The target is a bacterial peptidyl-prolyl cis-trans isomerase.

Target sequence: MSLRKTSFWLITLTLAAAIVAADDNPVVVVETNFGNIRIELLPSSSPISVANFLEYVKDGFYEGTIFHRVVKGTMIQGGGFTPGLQQKKAREPIKNEARNRVKNRKGTVAMARTSGINTATAQFFINTGDNREFDHKSMDLRKFGYTVFGKVIEGMDVVELIENIKTTKRNGMRNVPSVHVVIMTVRLVD

Starting nanobody, numbered sequentially: QWQLVESGGGLVQAGGSLRLSCTASGFTLSNAFVGWYRQTAGNEREWVAFISSEGKTAYADSVKGRFTISRDNAKNTVYLQMNSLKPEDTAVYYCAAEHVITLKTSWGQGTPVTVSS

Predicted structure:
């Protein structure tokens, strides 16, 4: 007596894998006379700061600005001054996003500002060390920190070259590179 | 040894044009980052324009649309074309070559430009 075959209805649930097109983060290239620095922007963490930065990029604002302040072991700062140390007129300040808790570590890019929390405009800095003192700690003025809005993905050797330039006091400003480090352009890739 | 020589300065009426030249001897400008600066008496030098070795340019806001920097590597020369000149453009104009590897800056002696009203 032959074995009875039981027919099972195989319901193949074809999960159409939704192709989640993860939007790649924007990438800019900061082209300098010392070489190029490629920066991935972080719009999910710092949407206001990234949008603000990209508006300056679109306007060509950074053209002919310098890295005017270099503190070895800490950061290189630029994007606001001409080689004659004349400050360019910036747009209105933006809200500080340091509460996003993205930390100021070597290779991260952050908004420079004055002593007020919501005073960032165009200037940015690249962390050349792990700068825990720049991280958000509290709502207090002195502990609010600096918004990280990007990270260097290529050209950290250029950043380190700039970091090691001999500095001088010029026009009442300290830590000015002894030769100009000029931002020729900042361009959005892709 | 390494020399930059500016030329082309002079007296011009407002609205006029001048072309400044910066010619190097003893070194090649094709690899240099070259800038134009200007200076009035009692003031610090003011940046005017830059040109990279690749031909990328940048301008001070006060001269955008009026001044054009260019290079002719065959003549080892950088030019500053100054159009629509204003009395406030009156200055001594200097070129400078900045060498990123040596961290040296070579300056010219300057060429005076006077724009009369």
């Amino acid at each position: 007596m032959s074995l009875r075959k039981t027919s099972f209805w195989l319901i193949t649930l074809t999960l159409a894998a939704a192709i989640v097109a993860a939007d790649d983060n924007p990438v800019v290239v900061v082209e300098t006379n010392f070489g190029n620095i490629r920066i991935e922007l972080l719009p999910s963490s710092s949407p206001i700061s990234v949008a603000n930065f990209l508006e300056y990029v679109k306007d060509g604002f950074y053209e002919g600005t310098i890295f005017h302040r270099v503190v070895k072991g800490t950061m290189i700062q630029g994007g606001g001054f001409t080689p004659g140390l004349q400050q360019k007129k910036a747009r209105e300040p933006i809200k500080n996003e340091a509460r996003n808790r993205v930390k100021n570590r070597k290779g991260t890019v952050a908004m420079a500002r004055t002593s007020g929390i919501n005073t960032a405009t165009a200037q940015f800095f690249i962390n050349t060390g792990d700068n825990r003192e720049f991280d958000h700690k509290s709502m207090d003025l002195r502990k609010f920190g600096y918004t990280v809005f990007g990270k260097v993905i290529e050209g950290m050797d250029v950043v380190e070259l700039i970091e090691n330039i001999k500095t001088t006091k010029r026009n009442g400003m300290r830590n000015v590179p002894s030769v100009h480090v000029v931002i020729m352009t900042v361009r959005l890739v892709d | 040894q390494w020399q930059l020589v500016e030329s082309g300065g002079g007296l011009v009426q407002a609205g006029g044009s001048l072309r400044l030249s910066c010619t190097a001897s003893g070194f090649t400008l094709s690899n240099a980052f070259v800038g134009w600066y200007r200076q009035t008496a009692g003031n610090e030098r003011e940046w005017v324009a830059f040109i990279s070795s690749e031909g990328k340019t940048a301008y001070a806001d006060s001269v955008k649309g009026r001044f054009t920097i260019s290079r002719d590597n065959a003549k080892n020369t950088v030019y500053l074309q100054m159009n629509s000149l204003k009395p406030e453009d009156t200055a001594v104009y200097y070129c400078a070559a900045e060498h990123v590897i040596t961290l040296k800056t070579s300056w010219g002696q300057g060429t005076p430009v006077t724009v009369s009203s």

All structures are predicted, and each outcome comes from comparing computed interface scores rather than from measurement.

## Step 1: E98Y + L103D

The CDR3 pair E98Y + L103D is far inferior to the starting design by the score. Originally, E98 packs against and hydrogen-bonds to target H180, while L103 rests on target F34 and V179. The variant cannot be placed reliably. Losing the hydrogen bond or bringing charge to a nonpolar patch could each be responsible.

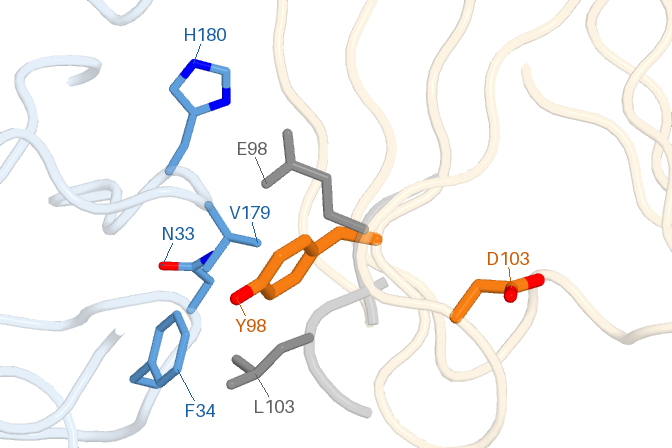
E98Y + L103D overlaid on the earlier pose near target F34, V179 and H180, with old side chains gray, new ones orange and target residues blue. Here and below, any dashes link polar atoms that lie close in one sampled model; the text follows the consensus of the predictions, so the two can differ.

## Step 2: F33Y

By the score, F33Y in CDR1 is inferior to the start. The binder's phenylalanine lies against target N33, V182 and M184, and with tyrosine the binding mode becomes uncertain. The added hydroxyl may fit poorly on this largely nonpolar surface.

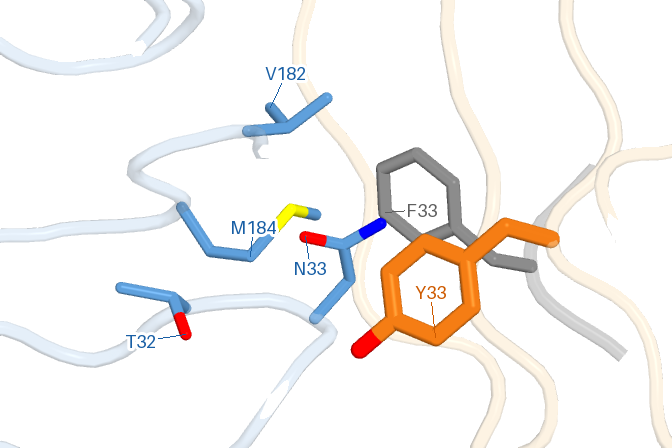
F33Y beside target T32, N33, V182 and M184.

## Step 3: F50I + T57H

F50I + T57H, in CDR2, scores about level with the start and is not kept. F50 covers target P83, H180 and V182, whereas isoleucine meets V182 and M184, perhaps an even trade of packing. Binder position 57 only grazes the target with either side chain.

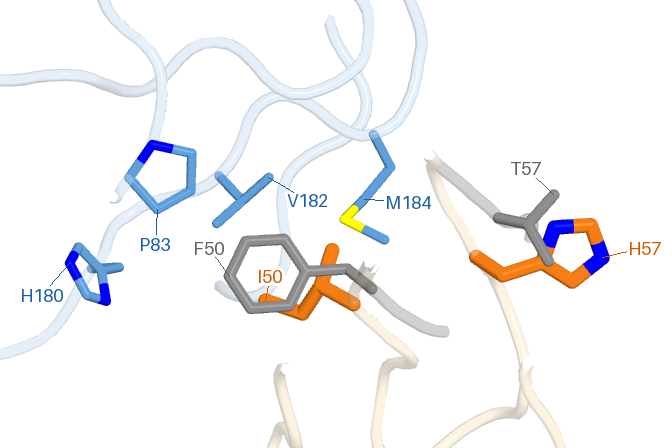
F50I + T57H with target P83, H180, V182 and M184.

## Step 4: T105D

T105D, in CDR3, is far inferior to the start by the score. Threonine only brushes target V179, yet the aspartate variant has no dependable placement. So light a contact explains little, though a carboxylate near a hydrophobic patch may be costly.

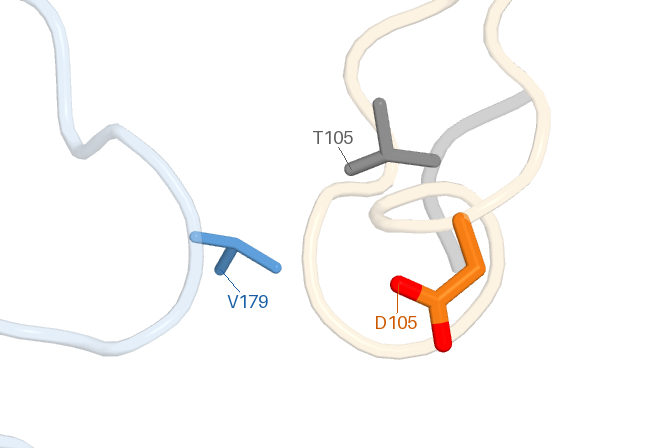
T105D overlaid on the earlier pose beside target V179.

## Step 5: A58V + V100I

With A58V + V100I, the design is far superior by the score and becomes the best design so far. In CDR2, position 58 shifts its packing from target E63 to G64 and M184. In CDR3, position 100 stays against target F34. Binder D61 loses its salt bridge to target K88. The larger aliphatic groups probably fill the interface more fully, but neither substitution can be credited alone.

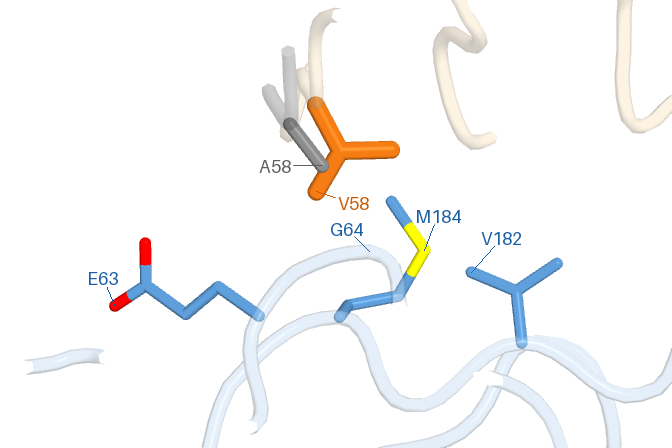
A58V among target E63, G64, V182 and M184.

## Step 6: E98H

Against the best design so far, E98H is far inferior by the score. Glutamate packs against target V179 and H180 and hydrogen-bonds to both the backbone and side chain of H180. Histidine retains only the H180 packing, which suggests that the hydrogen bonds matter greatly.

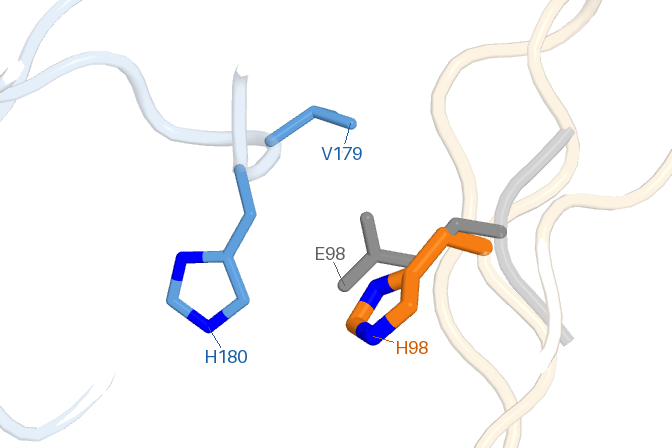
E98H next to target V179 and H180.

## Step 7: V58K

The score rates V58K far inferior to the best design so far. Valine sits against target G64 and M184, while lysine leaves the complex without a trustworthy arrangement. A long, charged side chain is probably hard to accommodate where a compact, nonpolar one fits.

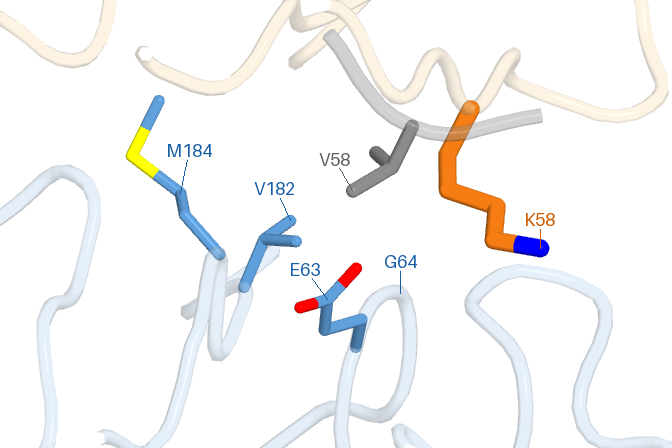
V58K with target E63, G64, V182 and M184.

## Step 8: K104R

K104R, in CDR3, leaves the score essentially unchanged and is not carried forward. Lysine just reaches target V179, and arginine makes no lasting contact. Exchanging one positive residue for another seems to matter little at this edge.

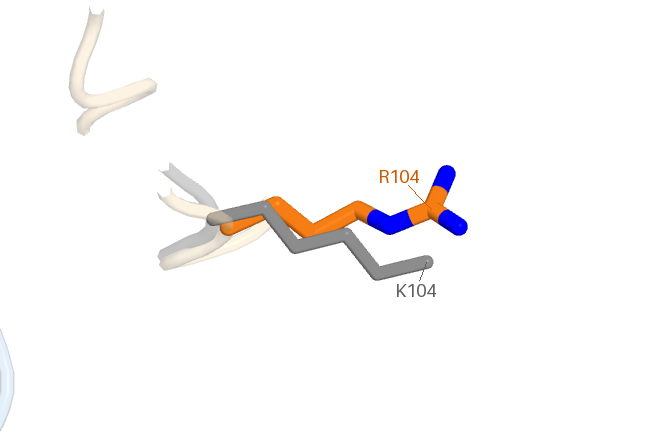
K104R, with no target residue near enough to draw.

## Step 9: S52M + E98N

S52M + E98N proves far inferior by the score to the best design so far. In CDR2, methionine packs against target M184, which serine only skims. N98 keeps a hydrogen bond to the backbone of target H180 but loses glutamate's packing and its bond to the side chain. Binder F50 also parts from target H180, and binder V58 from target G64. Step 6 makes E98N a plausible cause, although S52M may contribute.

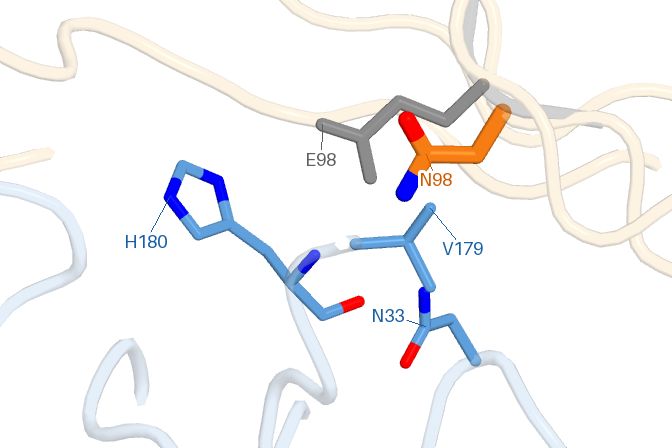
E98N near target N33, V179 and H180.

## Step 10: I100L

I100L is superior by the score and is carried forward. Isoleucine contacts target F34, while leucine reaches target N33 as well, although binder L103 loses its packing against F34. The two side chains are isomers, so the gain likely comes from shape: leucine branches farther from the backbone.

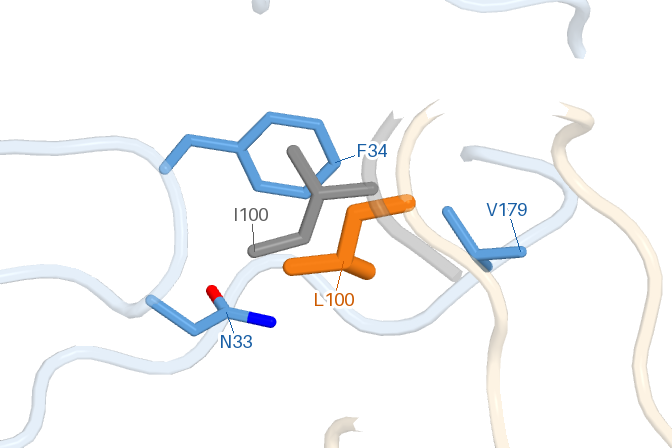
I100L beside target N33, F34 and V179.

## Step 11: A32N + L100I

Compared with the best design so far, A32N + L100I is inferior by the score. Position 32, in CDR1, makes no persistent contact either way. Isoleucine at 100 gives up target N33, while binder L103 regains target F34. Undoing step 10 could account for the decline, leaving the effect of A32N unknown.

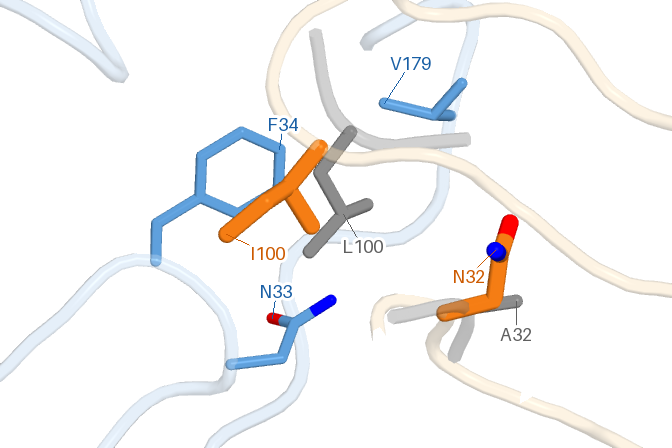
A32N + L100I with target N33, F34 and V179.

## Step 12: L100S

L100S is far inferior by the score, so leucine stays. In place of leucine's packing against target N33 and F34, serine offers only a glancing touch on F34. It is presumably too small and polar to cover the aromatic ring.

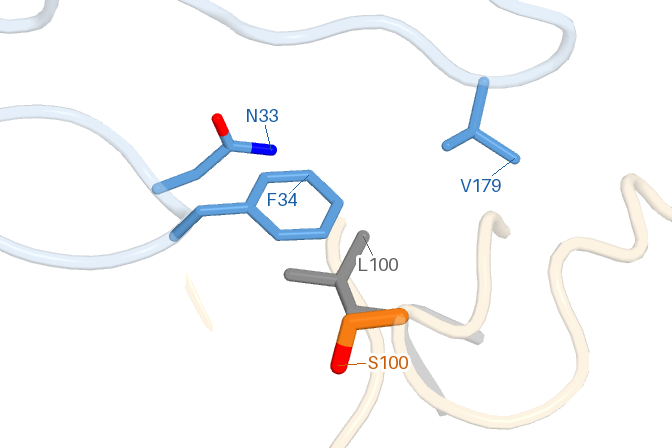
L100S near target N33, F34 and V179.

## Step 13: F33L

By the score, F33L is superior and gives the new best design so far. Leucine keeps the contact with target N33 but gives up V182 and M184. Meanwhile, binder S52 and K56 settle against target M184, and binder L103 returns to target F34. Removing the bulky ring may let the neighboring loops sit closer.

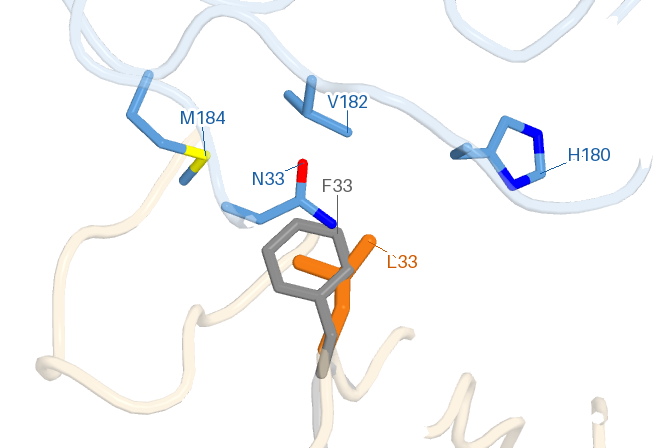
F33L among target N33, H180, V182 and M184.

## Step 14: L33K

The L33K variant is far inferior by the score to the best design so far. Leucine rests against target N33, whereas with lysine the prediction settles on no reliable complex. Burying a charge beside the target's nonpolar residues is a likely penalty.

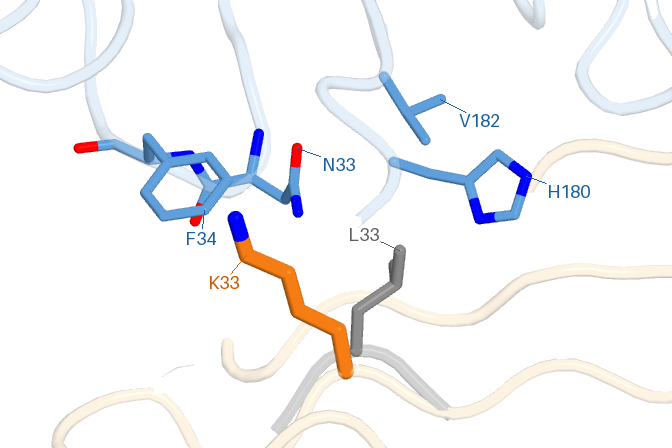
L33K overlaid on the earlier pose near target N33, F34, H180 and V182.

## Step 15: K56V

K56V, in CDR2, is inferior by the score and is set aside. Both side chains pack against target M184, but only lysine forms a salt bridge with E31 on a target strand. Losing that charge pair probably explains the drop.

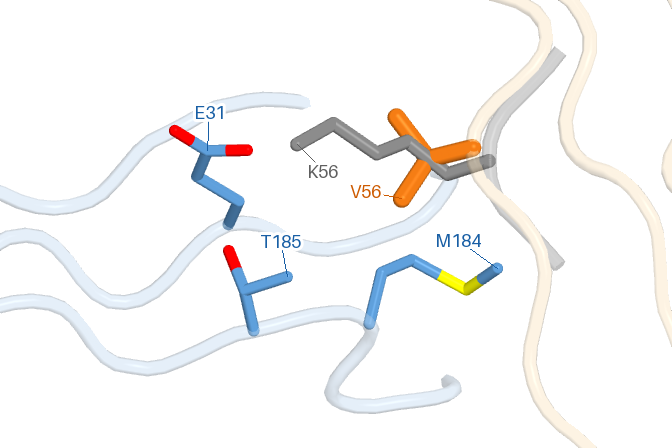
K56V beside target E31, M184 and T185.

## What the predictions favor

The best design overall comes from step 13. It carries F33L + A58V + V100L, is far superior to the start by the score, and has a confidently predicted interface.

Final sequence: QWQLVESGGGLVQAGGSLRLSCTASGFTLSNALVGWYRQTAGNEREWVAFISSEGKTVYADSVKGRFTISRDNAKNTVYLQMNSLKPEDTAVYYCAAEHLITLKTSWGQGTPVTVSS

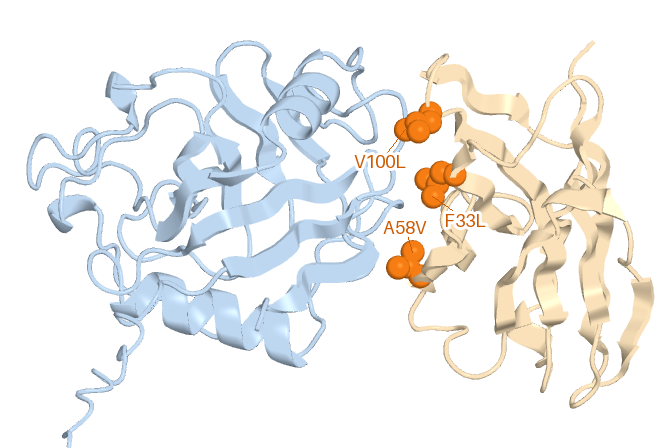
The final complex, with the target pale blue, the binder pale orange and side chains that differ from the start as orange spheres.

The predictions favor medium-sized aliphatic side chains on the binder: leucine at 33 against target N33, valine at 58 against target G64 and M184, and leucine at 100 against target F34. Binder W47, F50 and L103 extend the packing across target P83, H180, V182, F34 and V179, though no single substitution tests them.

Polar contacts appear to anchor this surface. The score prefers glutamate at binder position 98, hydrogen-bonded to target H180, and lysine at 56, paired with target E31. It disfavors replacing either, and it also disfavors lysine at binder position 33 or 58, an aromatic ring at 33, serine at 100 and aspartate at 105.